# A nanobody against a Bacillales acetyltransferase

The starting design is a 125-residue nanobody (VHH) that sits against an acetyltransferase from Bacillales using CDR2, CDR3 and part of its framework. All structures and binding changes here are a computer model's predictions, not experimental observations.

Target sequence: GLPLVRFEVVIHPSAVISGSARIQNGTVVMASSVIQADADVGIHTIVNTGAIVEHDNRIGNYVHLSPGTVLTGGVTVMEGAHLGAGTAVIPGKTIGRWSVTGAGSAVIHDIPDDCTAVGVPARKIK

Starting nanobody: EVQLVESGGGLVEAGGSLRLSCVASGLTGSIYSYAWFRQVPGQEREFVSHINLELGLIYYADSVKGRFTISRDNAKNAMYLQMNELKPDDTAVYYCAALANLILPDGGTRLERFWGQGTQVTVSS

Co-folded model of the target and the binder:
Amino acid sequence: GLPLVRFEVVIHPSAVISGSARIQNGTVVMASSVIQADADVGIHTIVNTGAIVEHDNRIGNYVHLSPGTVLTGGVTVMEGAHLGAGTAVIPGKTIGRWSVTGAGSAVIHDIPDDCTAVGVPARKIK
Amino acid sequence: EVQLVESGGGLVEAGGSLRLSCVASGLTGSIYSYAWFRQVPGQEREFVSHINLELGLIYYADSVKGRFTISRDNAKNAMYLQMNELKPDDTAVYYCAALANLILPDGGTRLERFWGQGTQVTVSS
């Protein structure tokens, strides 16, 4: 029979990860990214180059945090969301399932599921 | 205009197989990822499978792991879902989705998720 294939966490050596952060299998953490205390990151998520996941963030499965994304304290990113490069999210906000933020967006209100939000401040456009 | 067209759905007996296709057209930029979802009327859309083209990563929902296989043909901008050992519980409308970068008329770009219209899969007992 075929050998058992296991999905591991792949972490670039330059990433800075707090000892209290939890990262599930299949997730990739790219160069220069930061994952702070008590953050939870689900399975098969991409924490791309230079993305910052601050304390107490809850990041779902199948999420993509594009390069330079900054999630401040207590942010929730639901399953499948894709945050565009340079997105910034103020504390305590939620990005809904399978939603997309445009590059450089400033998220100051919760983003509903299944939508695209862009701009400063981010506004739903579809 | 970007369009995703699913095909390959139909009626099949339990234990049978189907192969779904999803073909993207009208792209002005690159596709970053493809996904399959399914939905039963009155229920939330359920994730089935995802392929990240940038990193070559493939994921499956636990309910289909070992039975379904996602694959792609980059030259055709096509994605496939091979569904084996089908069960009545797999009955649903299956949707293809793609995350792609659009090149706008002014030369700018916008990352956007596109959805197909869906293809019905019905598995009889």
């Amino acid at each position: 029979g075929l050998p058992l294939v296991r999905f591991e966490v792949v972490i670039h050596p330059s990433a800075v990860i707090s000892g209290s952060a939890r990262i599930q299998n299949g997730t990739v953490v790219m160069a220069s990214s930061v994952i702070q205390a008590d953050a939870d990151v689900g399975i098969h998520t991409i924490v791309n180059t230079g993305a910052i996941v601050e304390h107490d963030n809850r990041i779902g499965n199948y999420v993509h945090l594009s390069p330079g994304t900054v999630l401040t304290g207590g942010v929730t990113v639901m399953e499948g969301a894709h945050l565009g490069a340079g997105t910034a999210v103020i504390p305590g906000k939620t990005i809904g399932r399978w939603s997309v933020t445009g590059a450089g967006s400033a998220v100051i209100h919760d983003i509903p599921d299944d939508c695209t939000a862009v701009g400063v401040p981010a506004r739903k456009i579809k | 205009e970007v369009q995703l067209v699913e095909s390959g759905g139909g009626l099949v007996e339990a234990g049978g197989s189907l192969r779904l296709s999803c073909v993207a057209s009208g792209l002005t930029g690159s596709i970053y990822s493809y996904a399959w979802f399914r939905q039963v009327p009155g229920q939330e859309r359920e994730f089935v499978s995802h392929i990240n083209l940038e990193l070559g990563l493939i994921y499956y929902a636990d309910s289909v792991k070992g039975r379904f296989t996602i694959s792609r043909d980059n030259a055709k901008n096509a994605m496939y879902l091979q569904m084996n050992e089908l069960k009545p519980d797999d009955t649903a409308v299956y949707y293809c989705a793609a995350l792609a970068n659009l090149i706008l008329p002014d030369g700018g770009t916008r990352l956007e998720r596109f959805w197909g219209q869906g293809t019905q899969v019905t598995v009889s007992s």

Numbering runs sequentially along each chain, not by an antibody scheme. Framework Phe37 and Phe47 lie against the target's Trp98, and Arg45 pairs with target Asp114. CDR2 covers target Met30, His44, Ile46 and Tyr62, while CDR3 reaches target Gly80, His82, Trp98, Val100 and Lys126.

Each round makes replacements in the template, the best design so far, and is compared with it.

## The CDR2 and CDR3 contacts

Round 1 combines leucine 57 to tyrosine, tyrosine 59 to isoleucine, leucine 99 to asparagine and leucine 111 to tyrosine. This variant is predicted to bind more weakly than the template. In the template, Leu99 and Leu111 rest on target His82, and Tyr59 hydrogen-bonds to the backbone of target His44. The variant cannot be placed reliably, and no single replacement can be blamed.

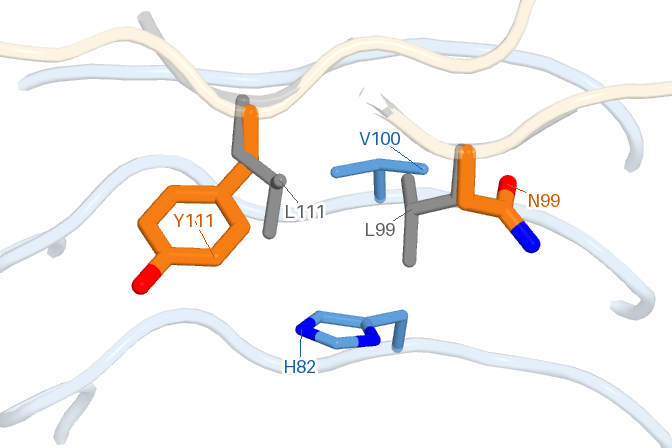
Leucine 111 to tyrosine and leucine 99 to asparagine, laid onto the template's pose by target His82 and Val100, with old side chains gray, new ones orange and target residues blue. Here and below, any dashes link polar atoms that lie close in one sampled model; some don't hold up in repeat predictions, and the text doesn't count them.

When round 2 introduces leucine 111 to glutamate, the modelled complex is weaker. A charge replaces the hydrocarbon that covered target His82, but without a dependable pose the cause stays uncertain.

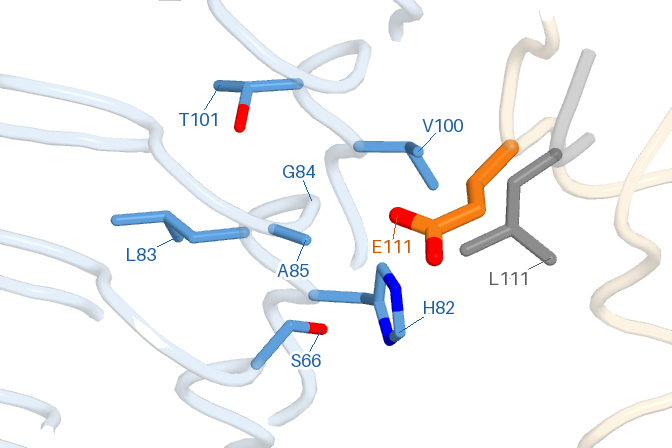
Leucine 111 to glutamate near target His82, Gly84 and Val100.

Round 3 takes tyrosine 59 to phenylalanine, leucine 99 to valine, glutamate 112 to tryptophan and arginine 113 to tyrosine. Predicted affinity turns out lower. The new arrangement is unresolved, but Glu112's salt bridge to target Lys126 and Arg113's hydrogen bond to the target's Gly80 backbone are both at stake.

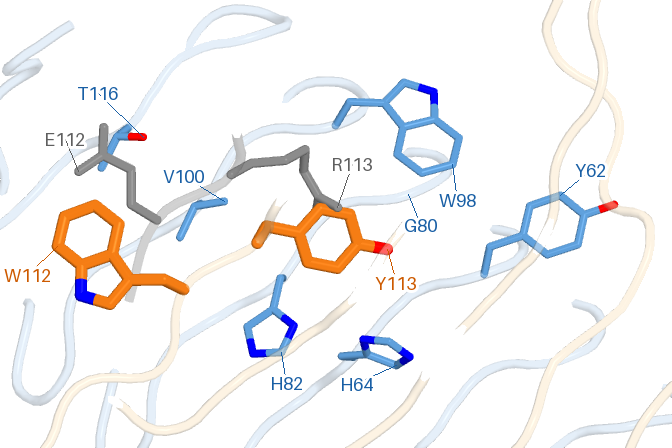
Arginine 113 to tyrosine and glutamate 112 to tryptophan, with target Gly80, Trp98 and Val100.

The round 4 variant, with leucine 55 to alanine, leucine 111 to lysine, glutamate 112 to glycine and arginine 113 to glycine, is a weaker predicted binder. No clear pose emerges. Shortening Leu55 probably uncovers target Met30 and Ile46, while the glycines remove contacting side chains and may loosen CDR3.

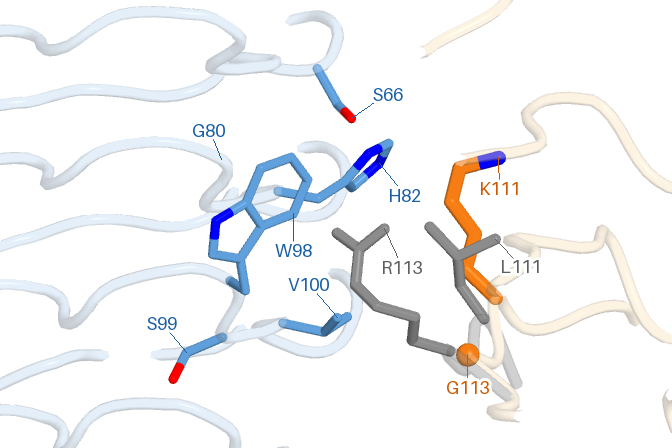
Arginine 113 to glycine and leucine 111 to lysine, overlaid on the template's pose beside target His82, Trp98 and Val100.

With glutamate 112 to leucine alone in round 5, the complex is again computed to be weaker. Its geometry is uncertain, but leucine cannot form the salt bridge with target Lys126, suggesting that the charge helps this template.

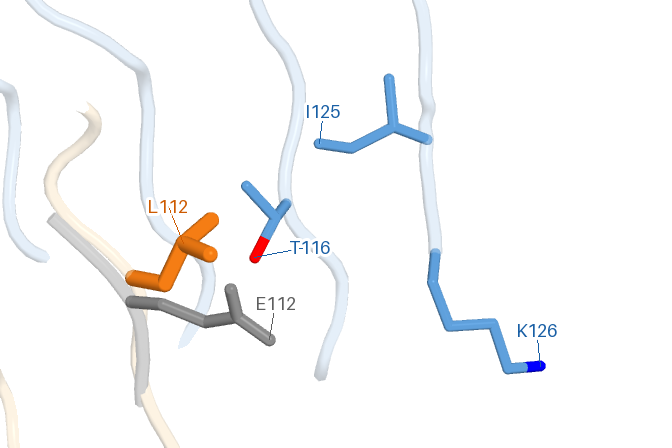
Glutamate 112 to leucine near target Thr116, Ile125 and Lys126.

## The surface around target Trp98

Following alanine 35 to valine in round 6, predicted affinity is much higher. The CDR1 alanine had no lasting contact, whereas valine reaches target Trp98. Binder Trp115 also gains contact with target Trp98 and Asp114, and Arg110 with target Val118. The branched side chain probably fills a gap beside the indole ring and helps the surrounding surface settle. This variant becomes the template.

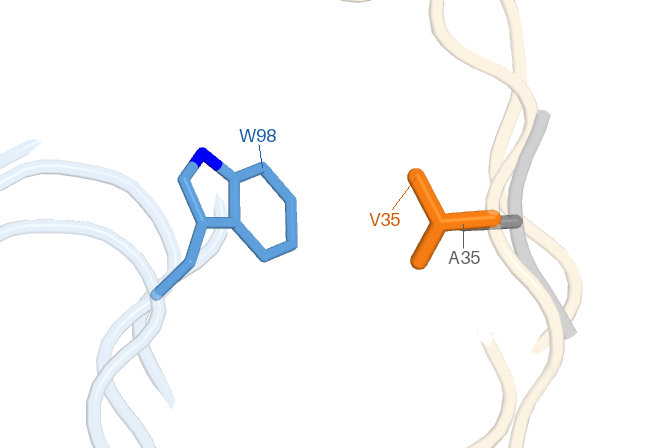
Alanine 35 to valine beside target Trp98.

The alanine 100 to valine variant of round 7 is about equal to the template in predicted binding. Neither side chain steadily touches the target. Binder Leu55 loses target Met30 and Arg110 loses target Val118, at little apparent cost, and the template is retained.

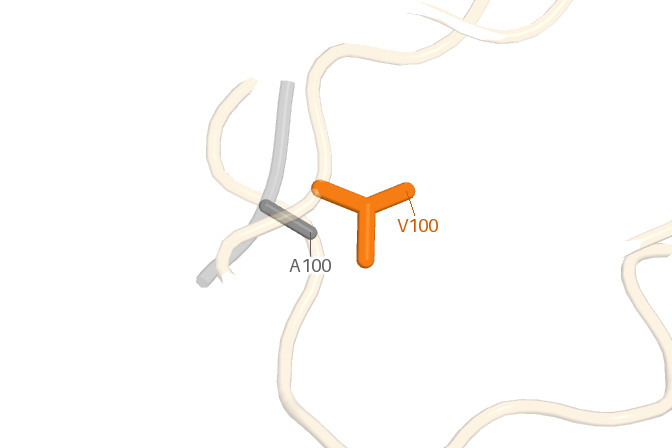
Alanine 100 to valine, with no target residue close enough to draw.

When round 8 introduces valine 35 to alanine, leucine 53 to phenylalanine, leucine 111 to tryptophan and arginine 113 to serine, the modelled complex is far weaker. No trustworthy pose is found. Shrinking both Val35 and Arg113 plausibly strips support from target Trp98, though the bulkier replacements may contribute.

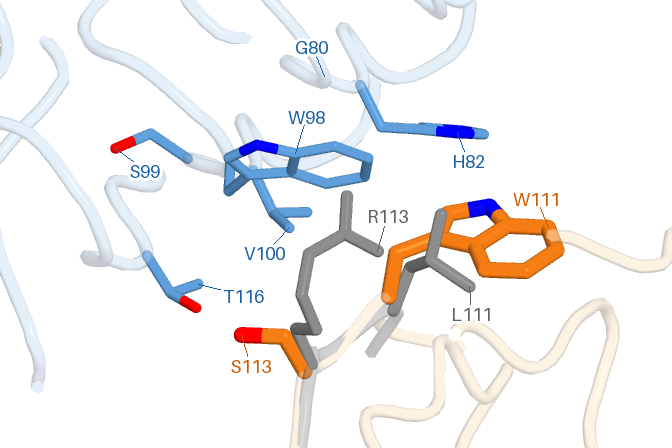
Arginine 113 to serine and leucine 111 to tryptophan, set on the template's pose near target Gly80, His82 and Trp98.

Predicted affinity after round 9's arginine 113 to valine is much lower. In the template, arginine lies along target Trp98 and Val100 and hydrogen-bonds to the backbone of Gly80 and Trp98. The variant's placement is unknown, but valine has neither the reach nor the side-chain donors for that role.

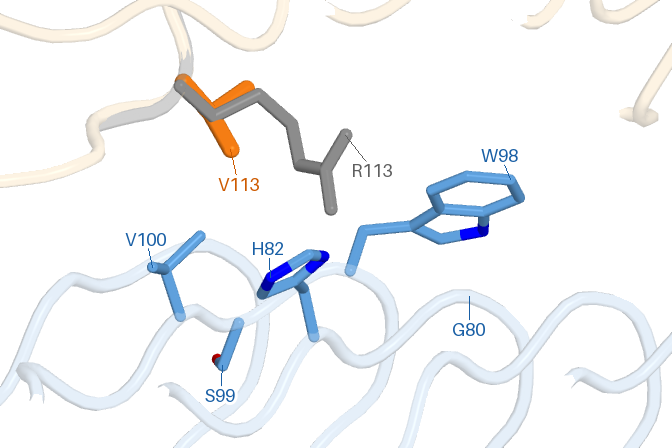
Arginine 113 to valine, superimposed on the template's pose by target Gly80, Trp98 and Val100.

## CDR2 and the target's His44 and Tyr62

Round 10's isoleucine 51 to valine variant shows essentially no change in predicted binding. Neither residue makes a persistent target contact, which may be why the lost methyl group matters little. The template stays.

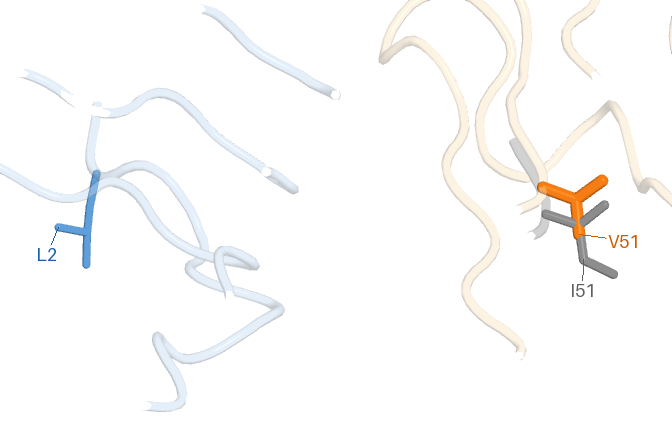
Isoleucine 51 to valine, with target Leu2.

When round 11 brings in leucine 57 to isoleucine, tyrosine 59 to aspartate, leucine 99 to phenylalanine and glutamate 112 to isoleucine, the computed complex is much weaker. It has no reliable pose. Possible causes include a new charge against target His44 and Tyr62, crowding at target His82 and Val100, and loss of the salt bridge to target Lys126.

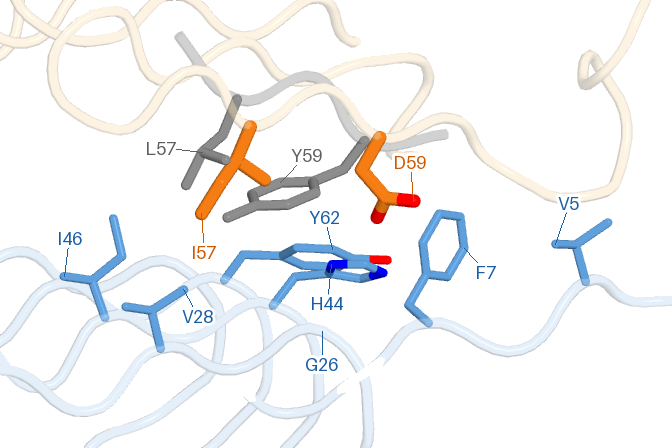
Tyrosine 59 to aspartate and leucine 57 to isoleucine near target His44, Ile46 and Tyr62.

Round 12 pairs isoleucine 58 to tyrosine with tyrosine 59 to alanine, and predicted affinity turns out higher. Ala59 still rests against target His44 and Tyr62, so a ring is not required there. Tyr58 grazes His44, where isoleucine made no stable contact. A smaller residue 59 may let the loop sit more comfortably, but the two effects cannot be separated. Both enter the template.

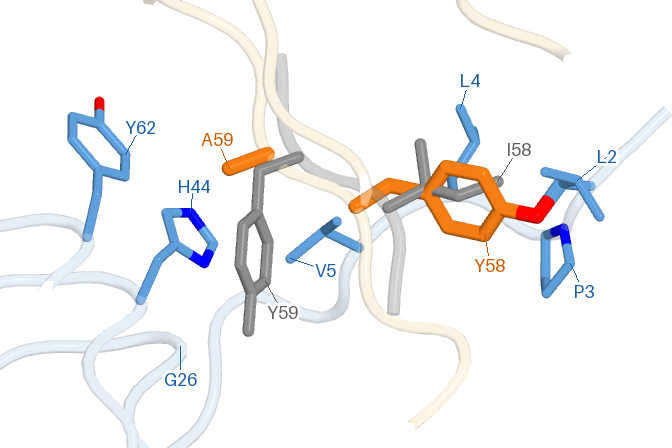
Tyrosine 59 to alanine and isoleucine 58 to tyrosine, with target His44 and Tyr62.

## CDR3 and the target's His82

Round 13 repeats leucine 111 to glutamate, and this variant is predicted to bind about as well as the template. Leucine touched target His82 and Val100; glutamate keeps His82 and hydrogen-bonds to it, while binder Trp115 loses target Asp114. Gains and losses may cancel, and the template stays. The contrast with round 2 shows that a replacement's effect can depend on its background.

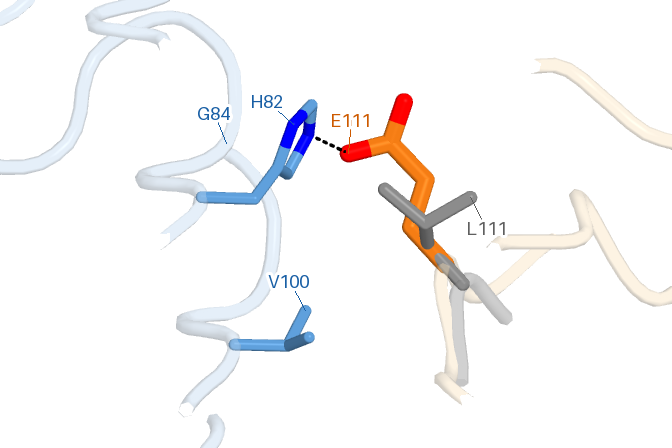
Leucine 111 to glutamate beside target His82, Gly84 and Val100.

When alanine 100 to valine returns in round 14, the modelled complex is effectively no different. The position still has no sustained target contact, and the template keeps alanine.

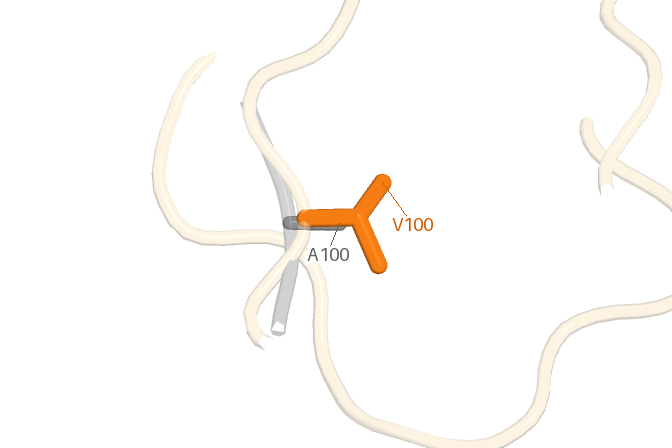
Alanine 100 to valine, shown without target residues because none lies near enough.

Round 15 takes isoleucine 51 to methionine, tyrosine 58 to phenylalanine, arginine 110 to proline and arginine 113 to serine. Computed affinity falls sharply, and the binder's position is undetermined. Losing Arg113 could suffice, as round 9 suggests, but Arg110's packing on target Val118 and Ile125 is also at risk.

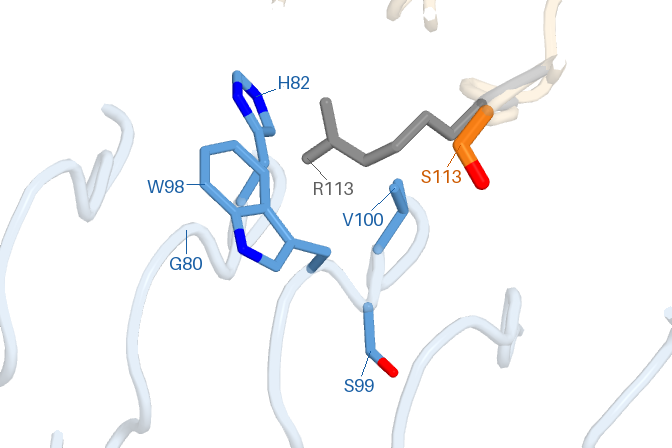
Arginine 113 to serine, placed on the template's pose near target Gly80, Trp98 and Val100.

The leucine 111 to proline variant of round 16 is a weaker predicted binder than the template. Proline keeps target Val100 and reaches Gly102 but leaves His82, and binder Trp115 loses target Trp98 and Asp114. The rigid ring may reshape CDR3 enough to disturb the adjoining framework.

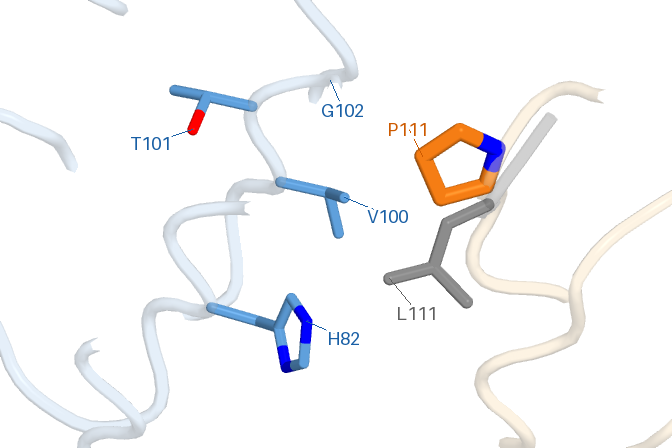
Leucine 111 to proline near target His82, Val100 and Gly102.

When round 17 introduces tyrosine 32 to leucine, alanine 100 to valine, leucine 111 to glutamate and phenylalanine 114 to tryptophan, the predicted complex is tighter. Glu111 again hydrogen-bonds to target His82, and the larger Trp114 reaches target Lys126, which phenylalanine did not steadily touch. Binder positions 32 and 100 remain out of contact. Since Val100 and Glu111 were each neutral alone, Trp114 is a plausible contributor, though it is never tested separately. All four replacements are carried forward.

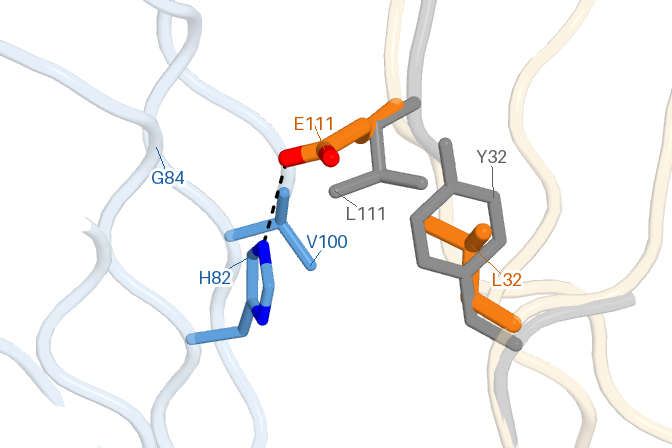
Leucine 111 to glutamate and tyrosine 32 to leucine, with target His82, Gly84 and Val100.

Predicted affinity following round 18's valine 35 to alanine and glutamate 111 to proline is far lower. Alanine no longer reaches target Trp98, and proline touches target His82 and Val100 without the hydrogen bond. Binder Arg113 also loses its packing on target Val100, and Trp115 on Trp98. Rounds 6 and 16 suggest that both replacements contribute.

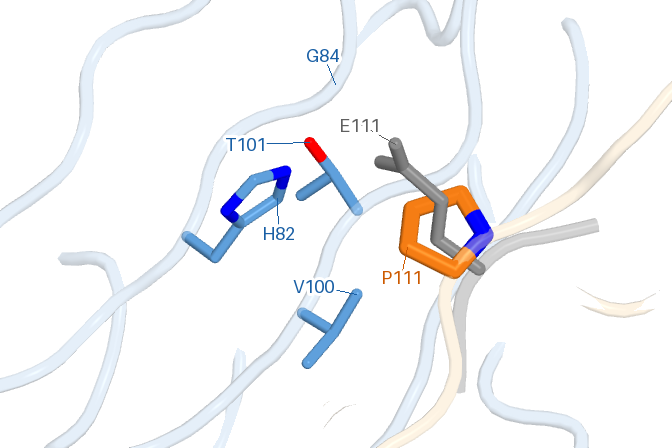
Glutamate 111 to proline beside target His82 and Val100.

## The whole interface

The best design comes from round 17. It has a confidently modelled interface and is predicted to bind far better than the start, from which it differs by Leu32, Val35, Tyr58, Ala59, Val100, Glu111 and Trp114.

Final nanobody: EVQLVESGGGLVEAGGSLRLSCVASGLTGSILSYVWFRQVPGQEREFVSHINLELGLYAYADSVKGRFTISRDNAKNAMYLQMNELKPDDTAVYYCAALVNLILPDGGTREERWWGQGTQVTVSS

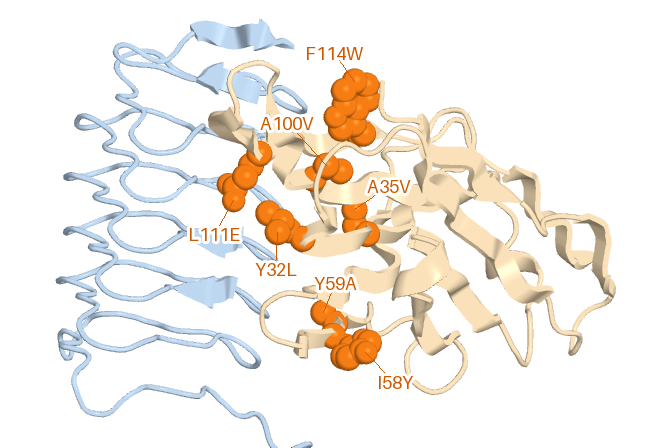
The final complex, with the target pale blue, the binder pale orange and side chains that differ from the start as orange spheres.

The predictions favor surrounding target Trp98 with hydrophobic side chains: binder Val35, Phe37, Phe47 and Trp115. Valine at 35 is the clearest single gain. Position 113 is best left as arginine, which combines long-range packing with hydrogen bonds to the target's backbone.

Target His82 is served by binder Leu99 and, in the later designs, either leucine or glutamate at 111. Beside target Lys126, the models favor keeping Glu112, although it only packs there in the final complex, and they accommodate Trp114. Binder Arg45 pairs with target Asp114, and Arg110 lies on target Val118 and Ile125. In CDR2, Leu55 and Leu57 suit the nonpolar patch around target Ile46, and Ala59 paired with Tyr58 suits His44 and Tyr62.

The predictions argue against shrinking binder residue 35 or 113, placing proline at 111, or trading Glu112 for a hydrophobic residue. Conservative changes at the noncontacting binder positions 51 and 100 offer little on their own.